# Side-chain replacements in a nanobody against a DUF2835 domain-containing protein

The target was a DUF2835 domain-containing protein.

Target sequence: MTEKYYWFTLHISYADYQQNYYGKGYFNVVVRTDDGIRVSFPAGRLLPFVTGSGIHGRFRLTTDANDRFLRLEQVHAVSGHNHS

Starting nanobody, numbered sequentially along the chain: QVQLQESGGGLVAAGGSLRLSCAASGNVSSILATGWYRQAPGKERELVASITSGGYTLYADSVKGRFTISRDNAKNTVYLAMASLKPEDTAVYYCAAIVRRAPPGSGNGPGGFDYWGQGTQVTVSS

Co-folded model of the target and the binder:
């Protein structure tokens, strides 16, 4: 099984997440990765990372070879791009 | 590998209250967030409330101030307390969970939720 990794940073306030993904019915988040490409995944995947200040930090999206979602992890260090 | 069982639905007069329960079993330590969806006849399923493992809650605008989501960690149960019920709250209510590692093929499900209960009917009479 080949896994693919996408790295990106988010700064979404609690109010914006609440408004844009609960109030307005958006189902997907589109983010720009460190490599400059755009990836999309269901907005609920960010719920585990919500705090009182919203969603802030650096993330790694893991997909299978066909870009199907496997997991989303918050990472604390920029130097750890390959966490197989 | 997570099972969700809803209960507490029923028929209630407008202005009344109900409390729904979502009991989780199986690999419950993998649950990162739990949400309540509802689906009225002829409408799409909508997310109305969710609670994260850290205790943060989110609500749809249509239920803010009337619904409260909460969690009892000792019982692995999430509750939806519904007050000031209106006929437009009539729907099948589904409990759903997001887990740490998505099962194969689940990553494109509604809202990114991996496991779903069977649903419980709530009917609000005028």
């Amino acid at each position: 099984m080949t896994e693919k990794y996408y790295w990106f940073t988010l700064h979404i306030s609690y109010a914006d997440y609440q408004q844009n993904y609960y109030g307005k019915g958006y189902f997907n988040v589109v983010v720009r990765t460190d490599d400059g490409i755009r990836v999309s995944f269901p907005a609920g995947r960010l719920l585990p990372f919500v705090t009182g200040s919203g969603i802030h930090g650096r993330f790694r999206l893991t997909t299978d070879a066909n870009d199907r979602f496997l997991r989303l992890e918050q990472v604390h260090a920029v130097s750890g791009h390959n966490h197989s | 590998q997570v099972q969700l069982q809803e209960s507490g639905g029923g028929l209630v007069a407008a202005g009344g209250s109900l409390r729904l329960s979502c009991a989780a079993s199986g690999n419950v330590s993998s649950i990162l967030a739990t949400g309540w969806y509802r689906q009225a006849p002829g409408k799409e399923r909508e997310l109305v409330a969710s609670i994260t493992s850290g205790g943060y809650t989110l609500y749809a605008d249509s239920v803010k101030g009337r619904f409260t989501i909460s969690r009892d960690n000792a019982k692995n149960t999430v509750y939806l307390a519904m007050a000031s019920l209106k006929p437009e709250d009539t729907a099948v209510y589904y409990c759903a969970a997001i887990v740490r590692r998505a099962p194969p093929g689940s990553g494109n499900g509604p809202g990114g939720f991996d496991y779903w209960g069977q649903g419980t009917q709530v009917t609000v009479s005028s």

All structures and outcomes described here were predicted by a model and have not been verified by experiment.

## R to F at position 100

Replacing R with F at position 100, in CDR3, gave a mutant that outperformed the starting design in silico. The arginine had only grazed the target's L70 and R71, whereas the phenylalanine lay against R71 and E73. An aromatic ring can rest on the hydrocarbon stems of charged residues, and this one probably also relieved repulsion between two arginines. The replacement was kept.

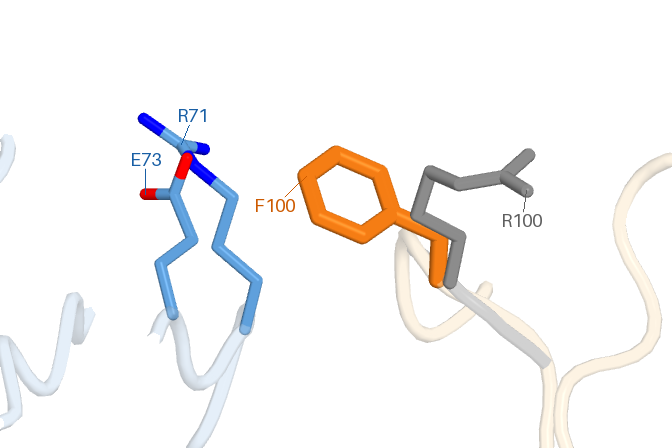
R to F at position 100, with the old side chain in gray, the new one in orange and target residues R71 and E73 in blue. Dashes in these pictures mark polar contacts in a single prediction; some don't hold up in repeat predictions, and the text doesn't count them.

## Y to F at position 56, R to K at 101, F to Y at 113

With one replacement in CDR2 and two in CDR3, this mutant was predicted to bind more weakly than the best design so far. F56 added contacts with the target's Y14 and V50. However, K101 lost the packing against target R71 while keeping a positive charge near it, and Y113 scarcely reached target L47. These losses may have outweighed the gain.

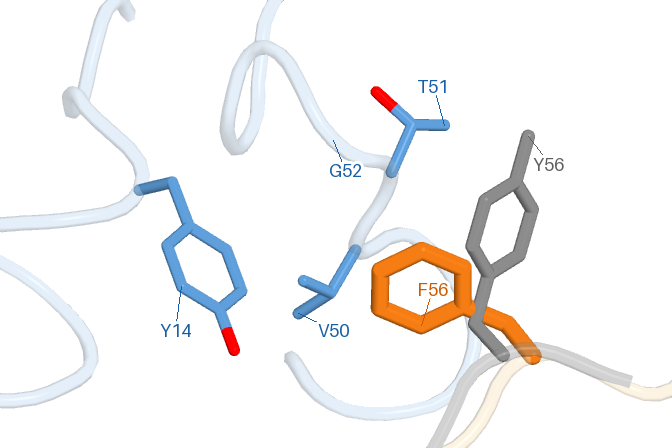
Y to F at position 56, beside target Y14, V50, T51 and G52.

## S to D at position 106

Aspartate at this CDR3 position tightened predicted binding and was carried forward. The serine had brushed the target's R45, and the aspartate made no lasting contact, so direct contacts did not explain the gain. Longer-range attraction to the target's arginines was one possibility.

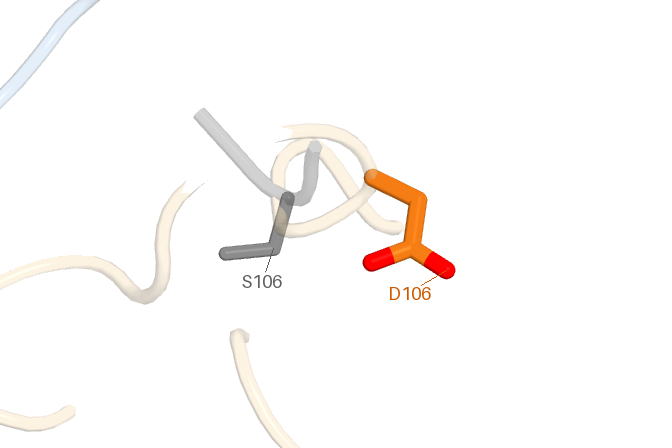
S to D at position 106, with the old binder laid onto the new pose and no target residue close enough to draw.

## S to L at position 50, Y to F at 59, D to I at 114

This mutant heavily underperformed the best design so far in silico. In CDR2, S50 had hydrogen-bonded to target Y22, and Y59 had made a backbone hydrogen bond with target Q18. In CDR3, D114 had formed a salt bridge with target R45. The mutant could not be placed reliably on the target, plausibly because leucine and isoleucine cannot supply polar side-chain bonds.

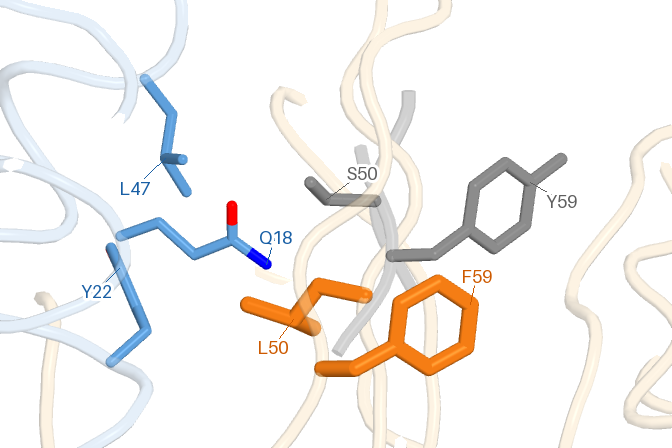
S to L at position 50 and Y to F at position 59, with target Q18, Y22 and L47.

## Y to V at position 56

Valine at this CDR2 position left predicted binding about the same and was not adopted. The tyrosine had covered the target's V50, T51 and G52, while valine reached only V50. The ring's wider coverage of this loop apparently added little.

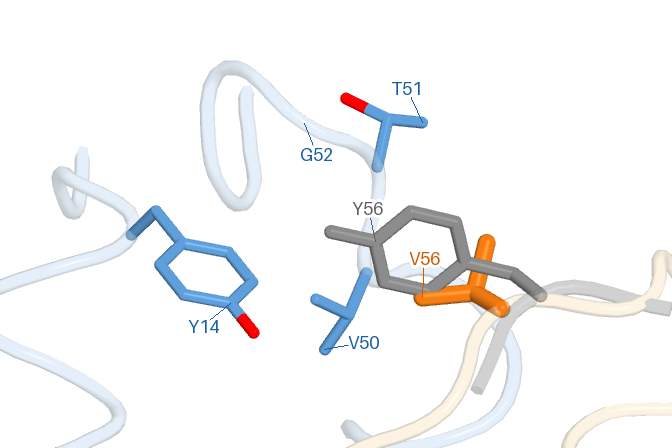
Y to V at position 56, near target Y14, V50, T51 and G52.

## L to Y at position 58

Predicted binding became far weaker with tyrosine at position 58 of CDR2. The leucine had nestled among the target's Y14, Y17, Y22, L47 and V50. Tyrosine kept Y14 and Y22 and reached Q18, but lost the others and a backbone hydrogen bond with Y22. A rigid ring with a polar tip seemed a poor match for this hydrophobic cluster.

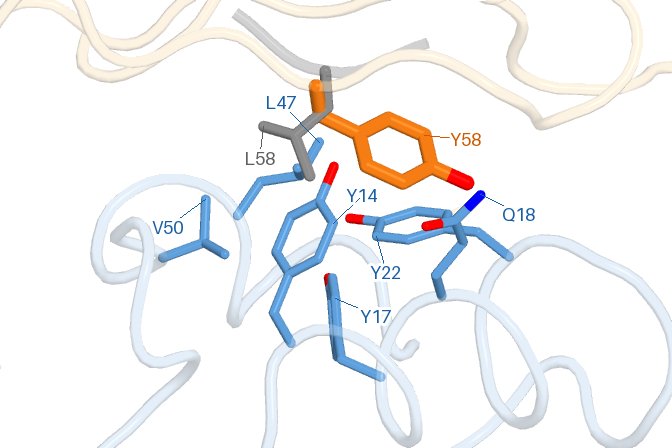
L to Y at position 58, among target Y14, Y17, Q18, Y22, L47 and V50.

## F to R at position 100

With the original arginine restored in CDR3, the mutant underperformed the best design so far in silico. Packing against target R71 and E73 dwindled to a glancing contact with R71, supporting the idea that a ring suited this surface better than a positive charge.

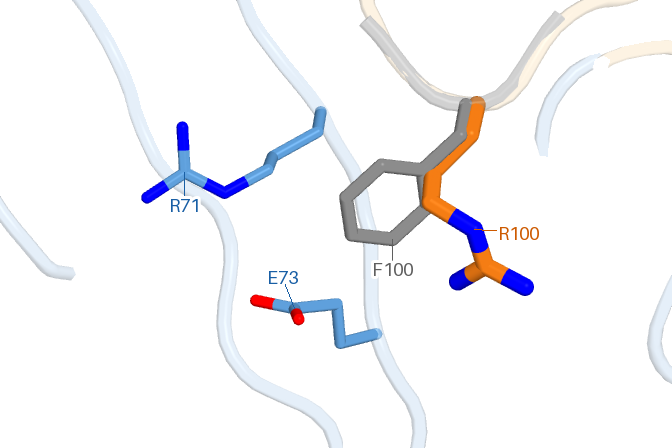
F to R at position 100, beside target R71 and E73.

## G to V at position 112

Valine in place of this CDR3 glycine was predicted to bind much more weakly. It kept the backbone hydrogen bond with target R45 and added packing against P42, G44 and R45. Yet the binder's neighboring G111 lost its backbone bond to target G44. The added side chain probably displaced a closely fitted loop, a cost that new contacts need not repay.

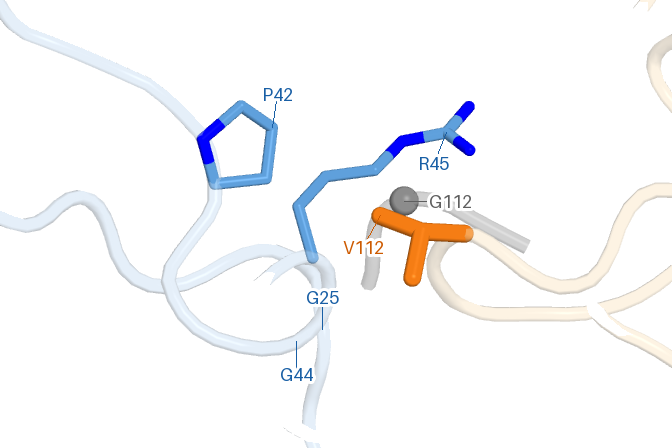
G to V at position 112, with target G25, P42, G44 and R45.

## L to F at position 58

Phenylalanine at this CDR2 position underperformed by a wide margin in silico. It preserved most of leucine's contacts but missed target Y17, and the binder's I98 lost touch with target P48. Since phenylalanine has no hydroxyl, ring size or shape was the likelier problem for both aromatic residues.

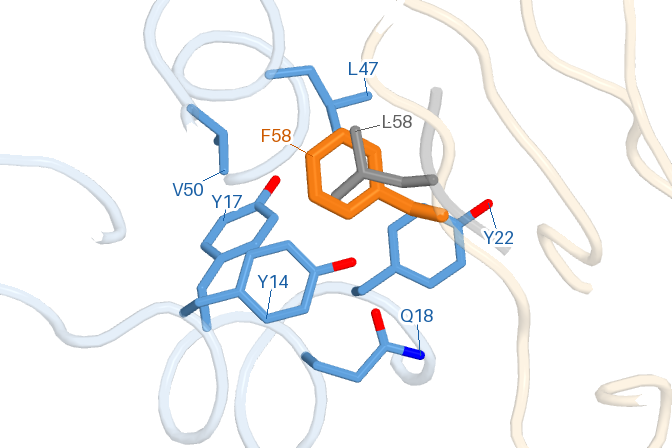
L to F at position 58, among target Y14, Y17, Q18, Y22, L47 and V50.

## L to F at position 58, F to P at 100, A to S at 102

Together, these CDR2 and CDR3 replacements weakened predicted binding. F58 reached target Y17 this time but lacked the backbone bond with Y22. P100 made no stable contact, giving up target R71 and E73. S102 hydrogen-bonded to target R45, whereas alanine had rested against F69 and L70 and paired with the L70 backbone. CDR3 appeared to have shifted, though no single replacement could be blamed.

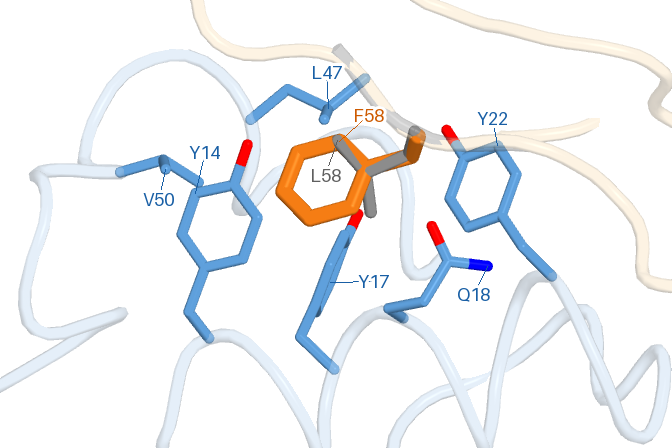
L to F at position 58, with the old binder laid onto the new pose near target Y14, Y17, Q18, Y22, L47 and V50.

## L to Y at position 32

Tyrosine at this CDR1 position was expected to bind far more weakly than the best design so far. Both residues touched target P48, and the mutant even gained contacts elsewhere, so the contacts did not account for the drop.

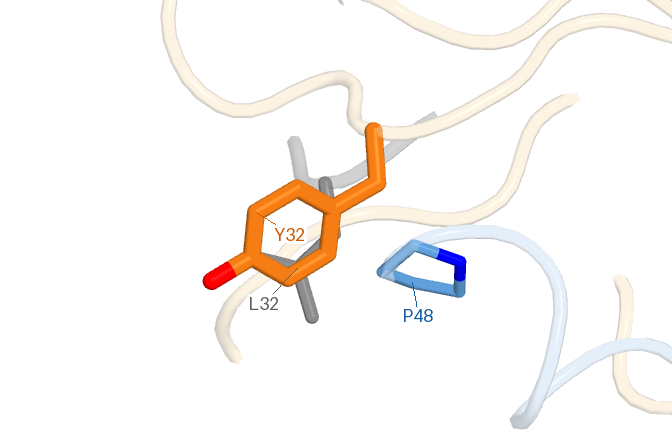
L to Y at position 32, beside target P48.

## S to Y at position 50, G to I at 105, G to E at 111

Enlarging these small residues in CDR2 and CDR3 sharply weakened predicted binding and left the binder's placement uncertain. S50 had hydrogen-bonded to target Y22, G105 had skimmed target R68, and G111 had paired with the backbone of target G44. Crowding at the close-fitting positions 50 and 111 was a plausible cause, but neither was tested alone.

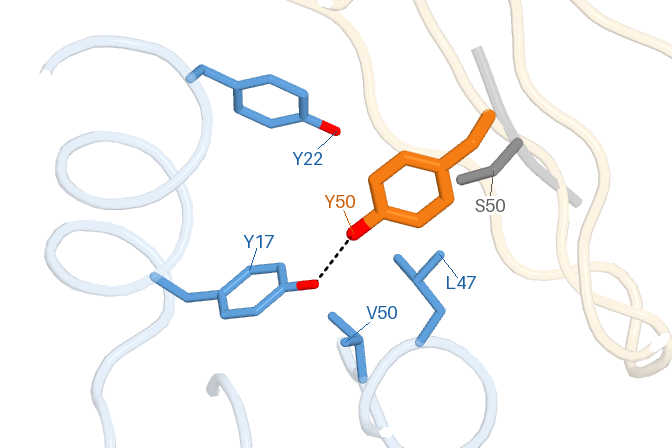
S to Y at position 50, with target Y17, Y22, L47 and V50.

## Y to F at position 56, Y to I at 59, P to L at 110

This mutant outperformed the best design so far in silico, and all three replacements were carried forward. In CDR2, F56 added target Y14 to its contacts with V50, T51 and G52, and I59 kept the backbone bond with target Q18. In CDR3, L110 leaned on target Y26 as proline had.

Elsewhere, the binder's D61 gained a hydrogen bond to target Q18, and its F113 met target L47 while its A33 lost that contact. The benefit may have come from a small overall adjustment in fit and could not be assigned to one replacement.

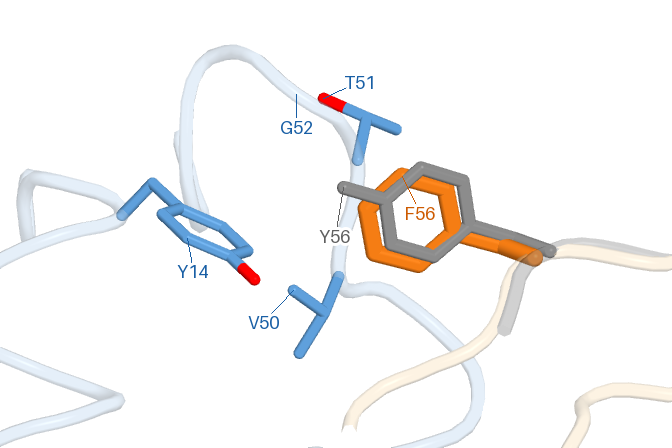
Y to F at position 56, near target Y14, V50, T51 and G52.

## F to A at position 100, N to R at 108, G to I at 112

Against the new best design so far, this CDR3 mutant greatly underperformed in silico. A100 retained only a faint contact with target R71. N108 had touched the target's P42 and F69 and hydrogen-bonded to R45, all of which arginine lost, perhaps through charge repulsion. I112 pressed against target G25 and G44 but lacked glycine's backbone bond with R45. Any of these changes could have contributed.

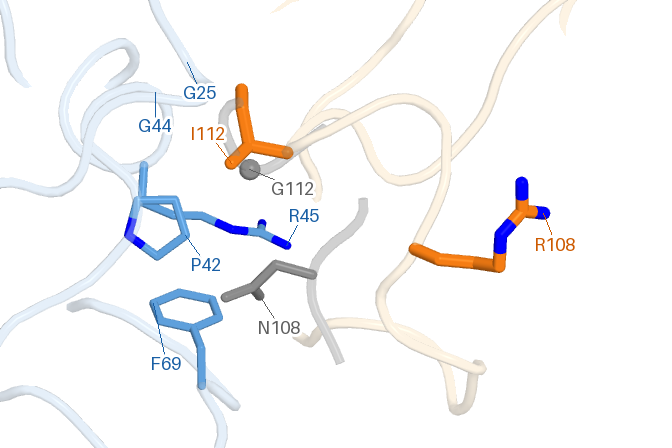
G to I at position 112 and N to R at position 108, with target G25, P42, G44, R45 and F69.

## I to A at position 59, A to F at 102, L to Y at 110

Weaker binding was predicted for this combination. In CDR2, A59 preserved the backbone bond with target Q18. In CDR3, F102 lost alanine's snug contact with target F69 and L70, along with the backbone pairing, and Y110 no longer held target Y26. The larger rings may not have fitted where the loop lay against the target.

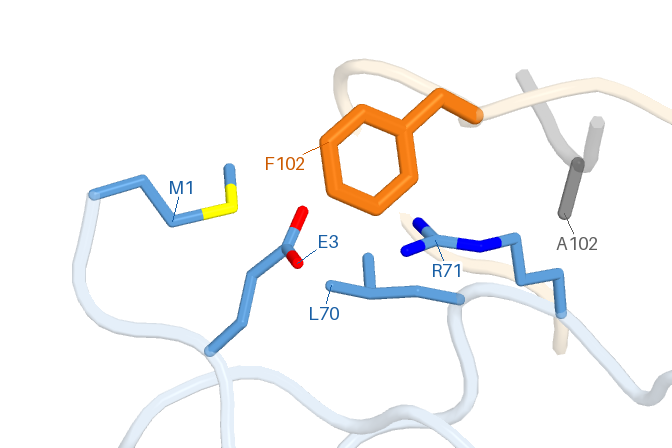
A to F at position 102, with the old binder laid onto the new pose near target M1, E3, L70 and R71.

## L to F at position 32

Phenylalanine at this CDR1 position underperformed severely in silico. Leucine had rested on target P48, but the mutant yielded no trustworthy arrangement of the complex. As with tyrosine, a flat ring may have suited the site less well than a branched side chain.

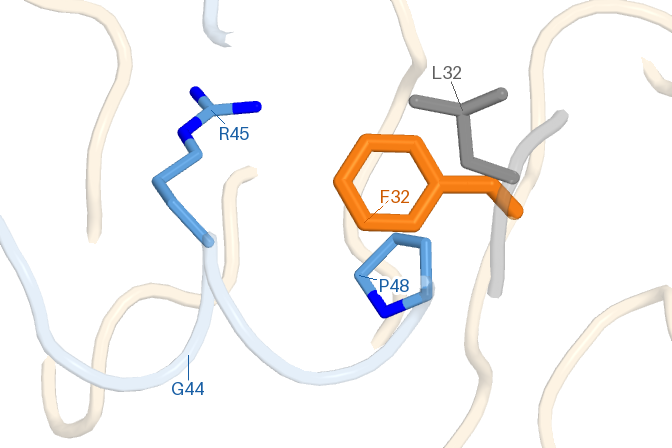
L to F at position 32, near target G44, R45 and P48.

## L to Y at position 32, in the updated design

Tried alongside F56, I59 and L110, tyrosine in CDR1 again gave much weaker predicted binding. It still touched target P48, while the binder's D61 lost its hydrogen bond to target Q18. That loss was unlikely to be the whole explanation, since the earlier Y32 mutant had fared badly without it.

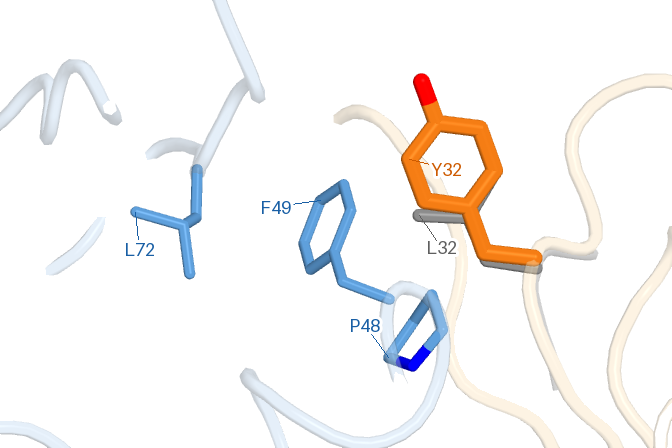
L to Y at position 32, with target P48, F49 and L72.

## F to Y at position 100

With tyrosine at this CDR3 position, the mutant roughly matched the best design so far in silico, and phenylalanine was retained. The ring still lay against target R71 and E73, and it added a hydrogen bond to E73. Such a bond competes with water, which may explain why it brought no clear gain.

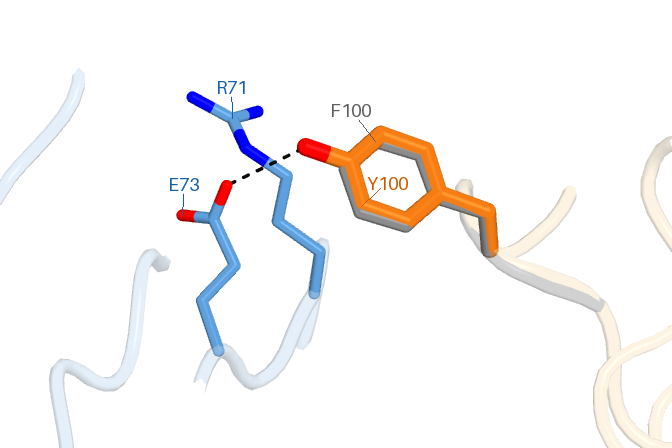
F to Y at position 100, beside target R71 and E73.

## The final design

The best design overall combined Y to F at position 56, Y to I at 59, R to F at 100, S to D at 106 and P to L at 110. It far outperformed the starting nanobody in silico, and its interface was predicted with confidence.

Final sequence: QVQLQESGGGLVAAGGSLRLSCAASGNVSSILATGWYRQAPGKERELVASITSGGFTLIADSVKGRFTISRDNAKNTVYLAMASLKPEDTAVYYCAAIVFRAPPGDGNGLGGFDYWGQGTQVTVSS

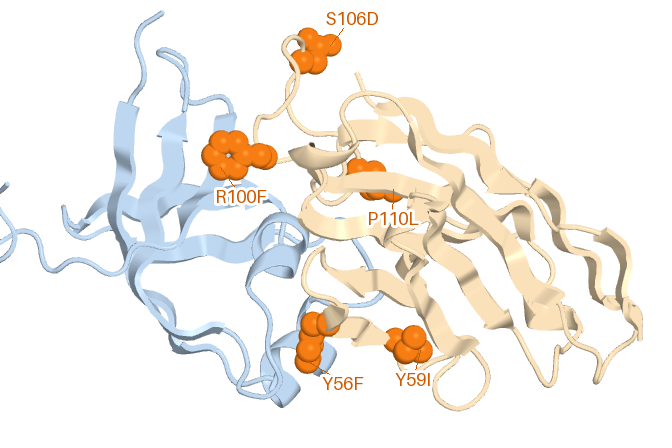
The final complex, with the target in pale blue, the binder in pale orange and side chains that differ from the start as orange spheres.

## What the predictions favored against this target

In CDR2, the predictions favored leucine at position 58, among the target's Y14, Y17, Y22 and V50. The best design also kept a small hydrogen-bonding serine at position 50, facing target Y22. Position 56 was more tolerant, and position 59 bonded through the backbone with several different side chains. In CDR1, leucine was preferred at position 32, against target P48.

In CDR3, they favored F or Y at position 100 against target R71 and E73, aspartate over serine at 106, and glycine at 112 beside target R45. Mutants with several replacements gave less direct support for the binder's small A102 and G111, which paired with the target's backbone, its nonpolar L110 and F113, and its polar N108 and acidic D114, which both engaged target R45.

The choices to avoid were aromatic rings at binder positions 32 and 58, arginine at 100, and added bulk where CDR3 met the target through its backbone. Extra contacts alone did not ensure tighter predicted binding, and preserving the close backbone fit appeared to matter more.